User: A lysine on the target sits in a cluster of aspartates from this antibody Fv. The target is large ribosomal subunit protein uL24 from Candidatus Uhrbacteria, possibly just one domain.

Target: MTIKTGDNVKILLGKDRGKVGKVVQIFPAYQKVVVEGLNMMKKHLKKRGKQAGKKIEYASPMHISNVALVGKDGKTAGRIGVSTTEKDGKIHKHRVLRHAGAEEVIE

Starting design: VH: QVQLVQSGAEVKKPGESLKISCKGSGYTFTNQDIGWVRQKPGKGLEWVGIIDLEDGDTRYSPSFQGLVTFSADKSSSTAYLQWSSLQASDTAIYYCARLIDDLDPDSKEVWGQGTTVTVSS VL: QSVLTQPPSASGTPGQRVTISCSGGSSDIRNYAFNWYQQLPATAPKLLIYNSNERQSGVSDRFSGSKSGTSASLAISGLQSVDEADYFCAAGEIAGFTFLFGGGTKLTVL

Structure prediction before any mutation:
Amino acid sequence: MTIKTGDNVKILLGKDRGKVGKVVQIFPAYQKVVVEGLNMMKKHLKKRGKQAGKKIEYASPMHISNVALVGKDGKTAGRIGVSTTEKDGKIHKHRVLRHAGAEEVIE
Amino acid sequence: QVQLVQSGAEVKKPGESLKISCKGSGYTFTNQDIGWVRQKPGKGLEWVGIIDLEDGDTRYSPSFQGLVTFSADKSSSTAYLQWSSLQASDTAIYYCARLIDDLDPDSKEVWGQGTTVTVSS
Amino acid sequence: QSVLTQPPSASGTPGQRVTISCSGGSSDIRNYAFNWYQQLPATAPKLLIYNSNERQSGVSDRFSGSKSGTSASLAISGLQSVDEADYFCAAGEIAGFTFLFGGGTKLTVL
């Protein structure tokens, strides 16, 4: 899974379409990510003992097909690729962001 | 089918203002970026900059910063390029282009036919 | 100042394979993707190759692109008279969203 915790992503579908947020958790087995403050759901916690019931909000996981990596400008969304460089005879791989024929190394 | 139709040729004198247009037609889904490219007579291509038609955000090539202004009218799918004071060195063909969308495998980059701007005293 | 250098001209005969080079002078160019454009006489440029080696939908598979370090190459196989045009490389950077164009190569089909 090429999306990592700490990446900025743009939401492609649903109620938060077009918003950008930071990935705070990944679930590789389900191909899902949690984006801070986005895909917020409400859940009512039942009363337990003398603690009153309450509403909570949480960021629900989203499938990676519904997000796109965003560049360092915090705006440009694009497709993730891999680029390689050679230094001192060693090959180093980097994630890259590609958009409209332009590229940016993301690491 | 997506098309970009640019306004007609312009003949101007130094110091005059000018606003040229690039109108999109056909249906476009996600990429709202319109790029501007200059080609001086007998010369190669130069990147002028880009405007996002959705939110009006602009990014200019350093060579053109402060020399031109982009604007957009989202309701008419029209991008504009304008000068407050033309110079003879602005004589060129100006192209607009809707850039390719890497998130759409069927996306194609579309160019307008160009607007010839002639600035002479 | 970064410059993309192309040979000013290239030539070939029908059926041959020709290549057009595009050389950057700065190590910073290694972080760029390369595009290739065809410009027929008195027409707007047409994107052929983007992201260094991806053909735009509808572009003939006779056109291919490659990148090595700070240099890019456009190859045209099975050369045809309709391929006679100017060809421009460009290097695109997402930071600031800019493109730097090469000076162009005039391809003549003999």

How is the site held?

Reply: All structures and binding outcomes here are computed, not measured. Numbering runs sequentially along each chain. That lysine, target K75, forms salt bridges with heavy D52, D55 and D57, while CDR-H3 and the light chain surround the target's turn at A100 and G101. Each design is compared with the parent, the best so far.

User: Heavy L53P would impair recognition of the target. True?

Reply: True, as predicted. Heavy L53 has no steady target contact, yet the proline design cannot be placed confidently. Proline may distort CDR-H2, which carries those aspartates. The parent stays.

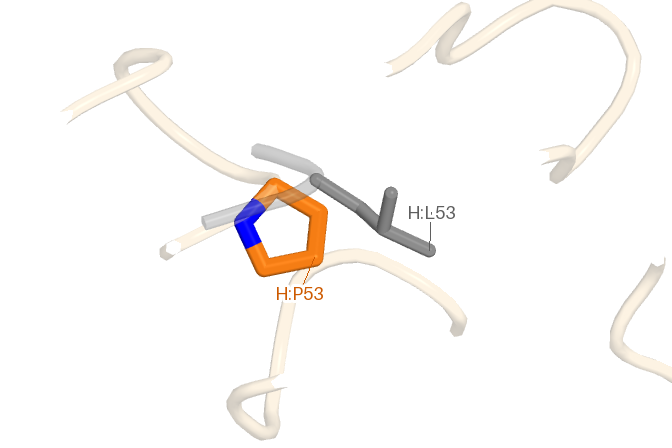
Heavy L53P overlaid on the parent's pose, with the old side chain gray, the new one orange, and no target residue (blue in other close-ups) near enough to draw. In every panel, a dashed line is a polar contact in that particular model; the description keeps to bonds found in a majority of the models.

User: How would you describe the impact of light N51Q with E54W?

Reply: Strongly negative, by prediction, so both are dropped. In CDR-L2, N51 rests against target R98 and E54 pairs with target R79. No reliable pose remains. Replacing an acid with a bulky ring probably suits this basic patch poorly, though either edit could be responsible.

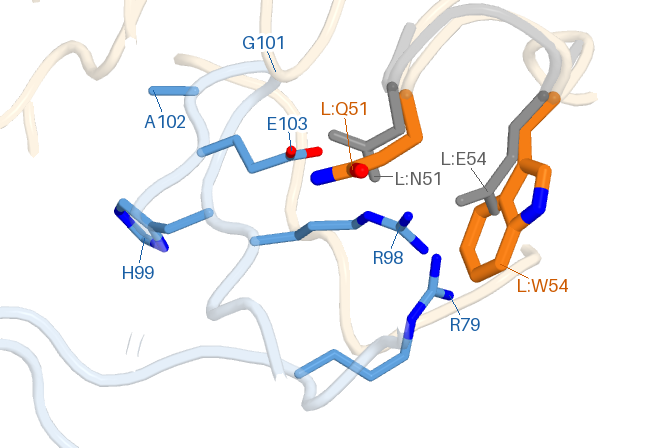
Light N51Q and E54W overlaid on the parent's pose, near target R79 and R98.

User: Heavy L99Y with light E93D: keep or toss?

Reply: Toss; predicted binding worsens sharply, and the pose becomes uncertain. Heavy L99 lies against target A100, while light E93 only grazes target A102 and E103. Tyrosine may crowd the turn, but its effect isn't isolated.

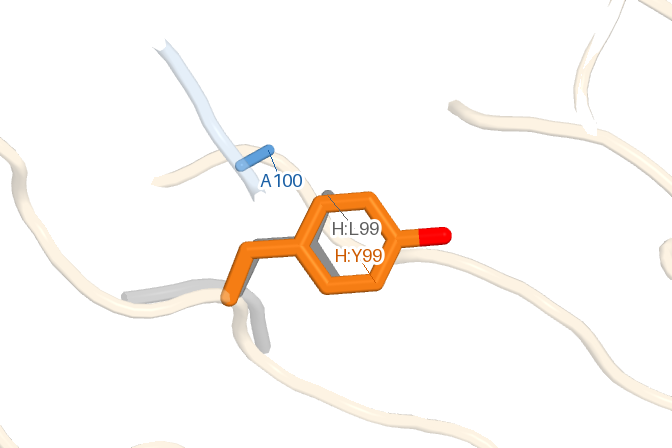
Heavy L99Y beside target A100.

User: Does heavy D102E weaken or strengthen the association?

Reply: It strengthens it in the model, giving a new parent. In CDR-H3, the aspartate touches target H99 and hydrogen-bonds to the A100 backbone. Glutamate keeps H99, bonds to the G101 backbone instead, and reaches R98 and R79, forming a salt bridge and a backbone hydrogen bond with the latter. The extra length seems to bring the arginines within reach.

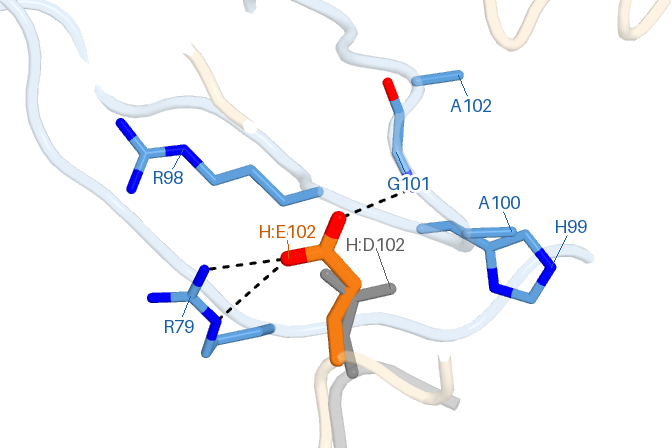
Heavy D102E among target R79, R98, H99, A100 and G101.

User: Describe the change in predicted affinity from light A95P.

Reply: Predicted affinity holds about steady. In CDR-L3, alanine brushes target E104 and proline sits more closely against it, without clear benefit. The parent stays.

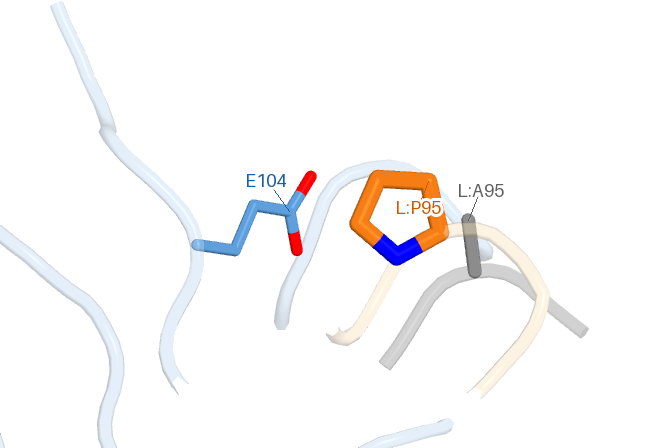
Light A95P beside target E104.

User: Light E54W with G92R would impair recognition. True?

Reply: True; predicted recognition suffers badly, with no dependable pose, so neither stays. Light E54 now bridges target R79 and R98, and light G92 shares a backbone hydrogen bond with target E103. Tryptophan removes the charge and arginine may not fit there, but the effects can't be separated.

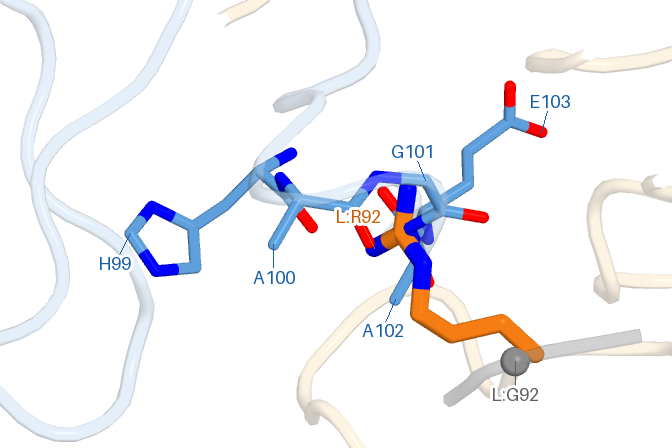
Light G92R overlaid on the parent's pose, near target G101, A102 and E103.

User: What impact does light E93S have?

Reply: Positive, the prediction says, and it joins the parent. Both residues only skim target A102 and E103. Elsewhere, light N31 gains target V105 and light A33 gains target A102, while light I94 loses target T76. Removing an acid near the target's glutamates may ease repulsion.

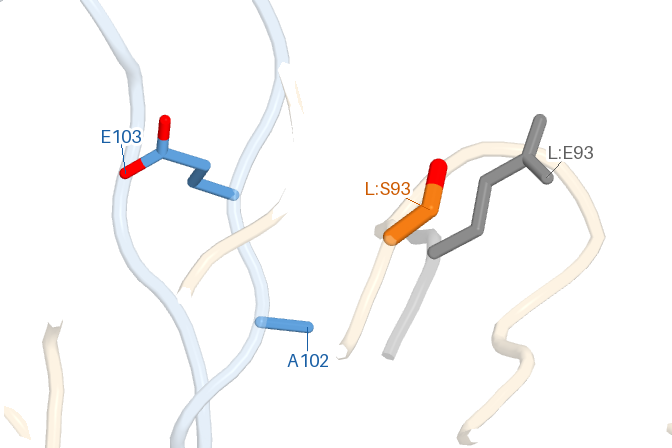
Light E93S beside target A102 and E103.

User: Light N31M with I94N: keep or toss?

Reply: Toss; modelled binding is far worse, with no trustworthy pose. Light N31 touches target V105. Light I94 nestles among target L97, H99, A102, E103 and E104, bonding backbone to backbone with E103. Polar asparagine plausibly fills that space poorly, though methionine may contribute.

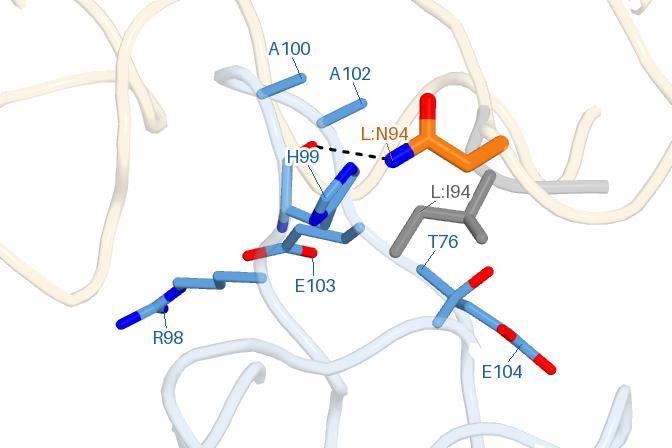
Light I94N among target H99, A102, E103 and E104.

User: Does light N35K with A95P weaken or strengthen the association?

Reply: The pair is predicted to strengthen it and is carried forward. Light N35 hydrogen-bonds to the target's G101 backbone; lysine reaches the A100 backbone while still touching G101. Heavy E102 also gains a bond to the target's A100 backbone, and now touches R79 without the salt bridge. Proline again meets target E104. Since it did little alone, lysine probably drives the gain, its amine suiting a backbone carbonyl.

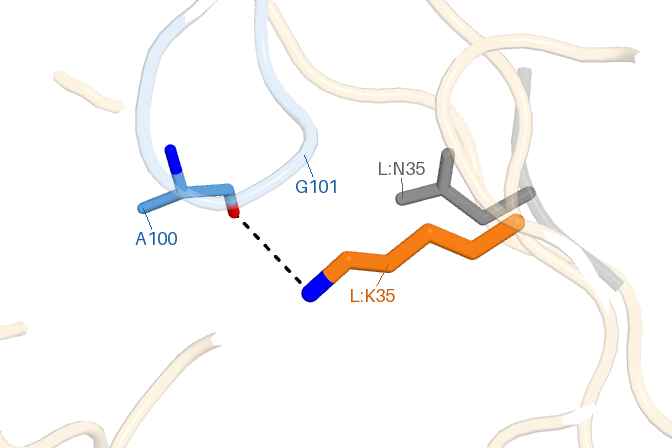
Light N35K beside target A100 and G101.

User: How does predicted affinity change with light Y32R and S52N?

Reply: Predicted affinity rises, and both enter the parent. Light 32 only grazes target E103 before and after. Light 52 goes from no steady contact to brushing target R98 and E103, while heavy E102 loses its packing against target A100. These contacts explain little, though arginine may complement the nearby glutamate.

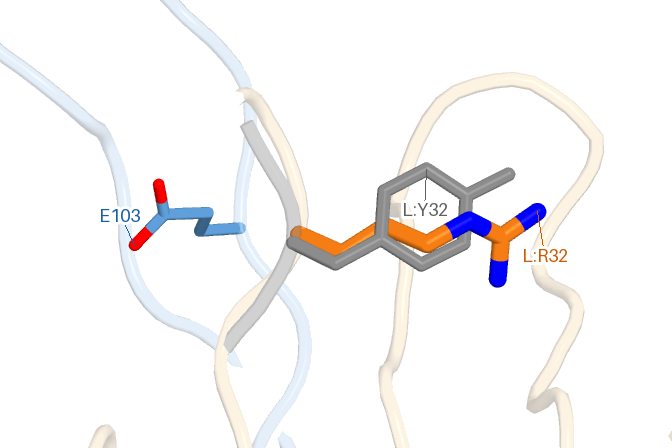
Light Y32R beside target E103.

User: Heavy R59Y would impair recognition. True?

Reply: Not true; predicted recognition stays about level, and the parent stands. The arginine's salt bridge with target D73 gives way to a faint touch on K75, and light F97 shifts from target A100 to T76. That bridge appears dispensable.

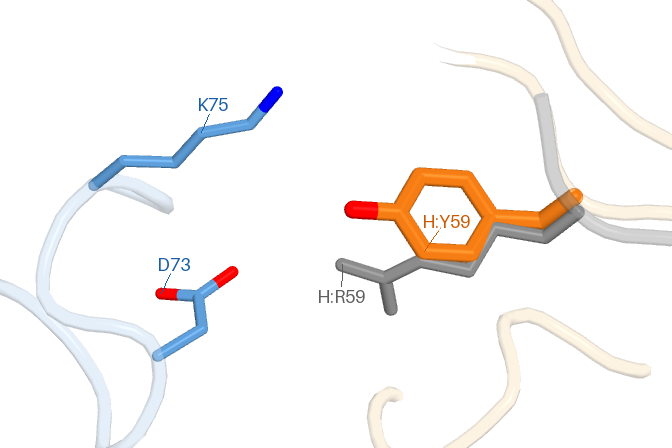
Heavy R59Y near target D73 and K75.

User: How would you describe the impact of heavy N31Y with light I94Y?

Reply: Negative, as modelled, so both are dropped. Heavy 31 has no steady contact either way. Light Y94 keeps the backbone bond to target E103 and adds a hydrogen bond to T76, but loses packing against L97 and A102. Isoleucine may fit better, although the edits aren't separated.

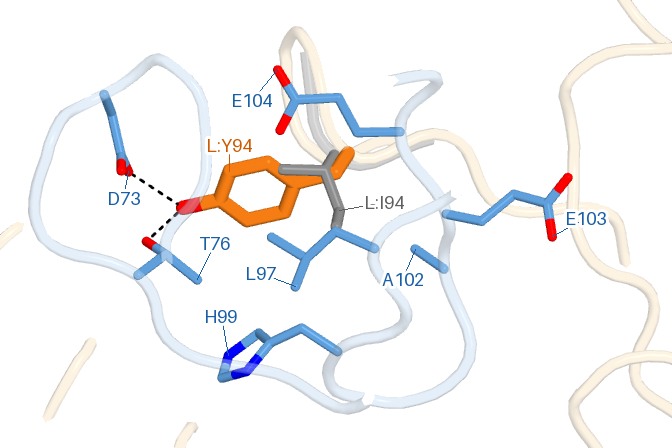
Light I94Y among target T76, L97, H99, A102 and E103.

User: Heavy E102D with L103F: keep or toss?

Reply: Toss; predicted binding worsens. The shorter acid loses target R98 and the bond to the G101 backbone, while phenylalanine covers target A68, G78 and R79 as leucine does. This fits the earlier preference for glutamate, without clearing phenylalanine.

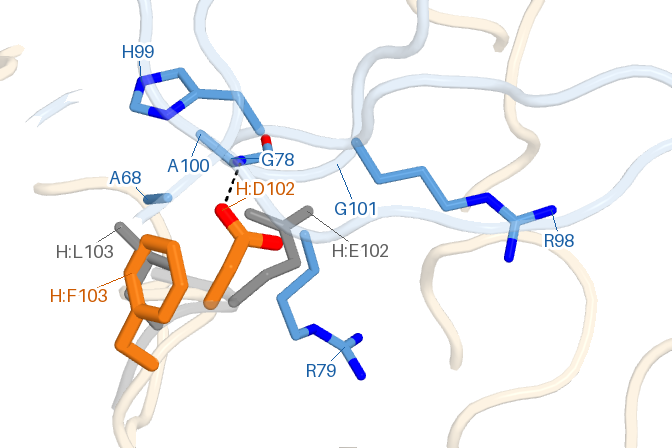
Heavy E102D and L103F near target A68, G78, R79 and R98.

User: Does heavy R59E with L103I weaken or strengthen the association?

Reply: It weakens it in the model, so the parent stays. Heavy E59 loses the bridge to target D73, and heavy I103 keeps target A68 and G78 but loses R79. Heavy I100 gains a backbone bond to target A100. Since R59Y loses that bridge harmlessly, charge repulsion or isoleucine's different branching is the likelier cause.

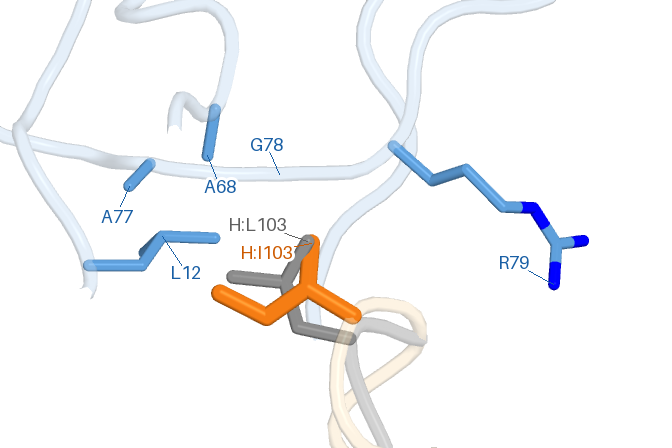
Heavy L103I near target A68, G78 and R79.

User: Describe the change in predicted affinity from light E54D.

Reply: Predicted affinity barely moves, and the edit isn't kept. Aspartate preserves the salt bridge with target R79, suggesting that charge matters more than length here.

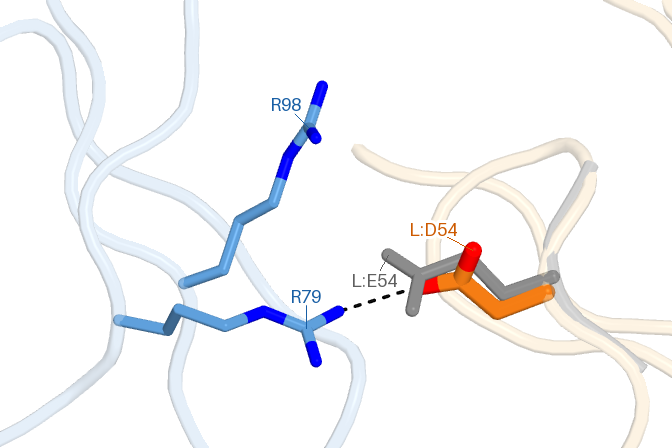
Light E54D near target R79 and R98.

User: Light A33L would impair recognition. True?

Reply: True; predicted recognition falls steeply, so it is dropped. In CDR-L1, alanine touches target A102 and E103, and leucine adds R98 and G101. However, heavy E102 and light N51 lose target R98, and light N31 loses target V105. The extra bulk seems to displace its neighbors.

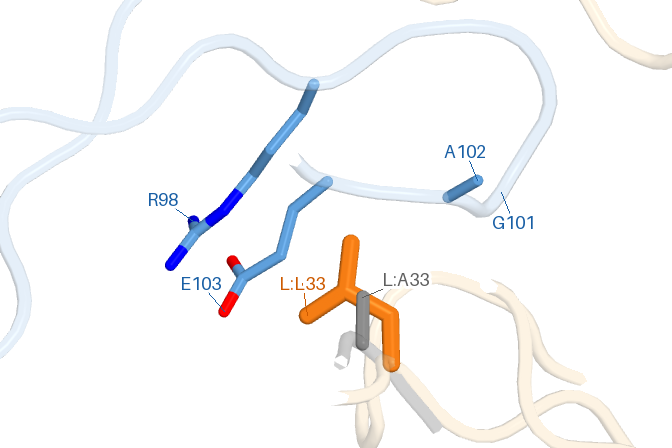
Light A33L among target R98, G101, A102 and E103.

User: Which design is best overall?

Reply: The one carrying heavy D102E and light Y32R, N35K, S52N, E93S and A95P. It is predicted to bind far better than the start, with a confident interface.

Final design: VH: QVQLVQSGAEVKKPGESLKISCKGSGYTFTNQDIGWVRQKPGKGLEWVGIIDLEDGDTRYSPSFQGLVTFSADKSSSTAYLQWSSLQASDTAIYYCARLIDELDPDSKEVWGQGTTVTVSS VL: QSVLTQPPSASGTPGQRVTISCSGGSSDIRNRAFKWYQQLPATAPKLLIYNNNERQSGVSDRFSGSKSGTSASLAISGLQSVDEADYFCAAGSIPGFTFLFGGGTKLTVL

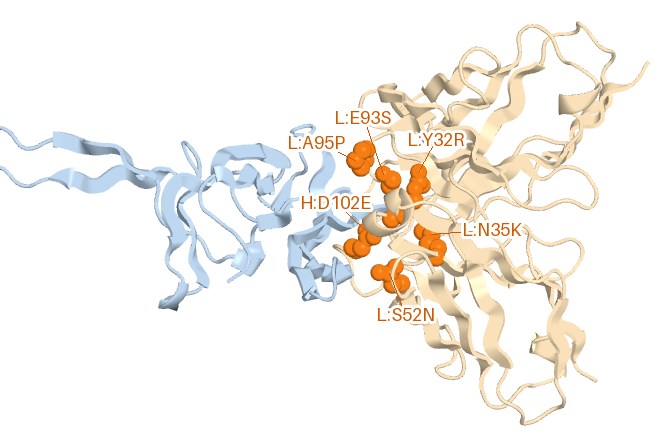
The final complex, with the target pale blue, the binder pale orange and the changed side chains as orange spheres.

User: What does this target want from a binder?

Reply: The predictions favor acids facing its basic residues: glutamate at heavy 102 near target R79 and R98, and either acid at light 54. The heavy aspartates around target K75 persist, though none is tested. Around the target's turn and following strand, they favor lysine at light 35, small residues at light 33 and 93, and backbone pairing with target E103 through light G92 and I94. Aliphatic packing from light I94 and heavy L99 and L103 looks worth preserving, on evidence from paired edits. They disfavor proline at heavy 53, bulk at light 33 and, less certainly, tryptophan at light 54.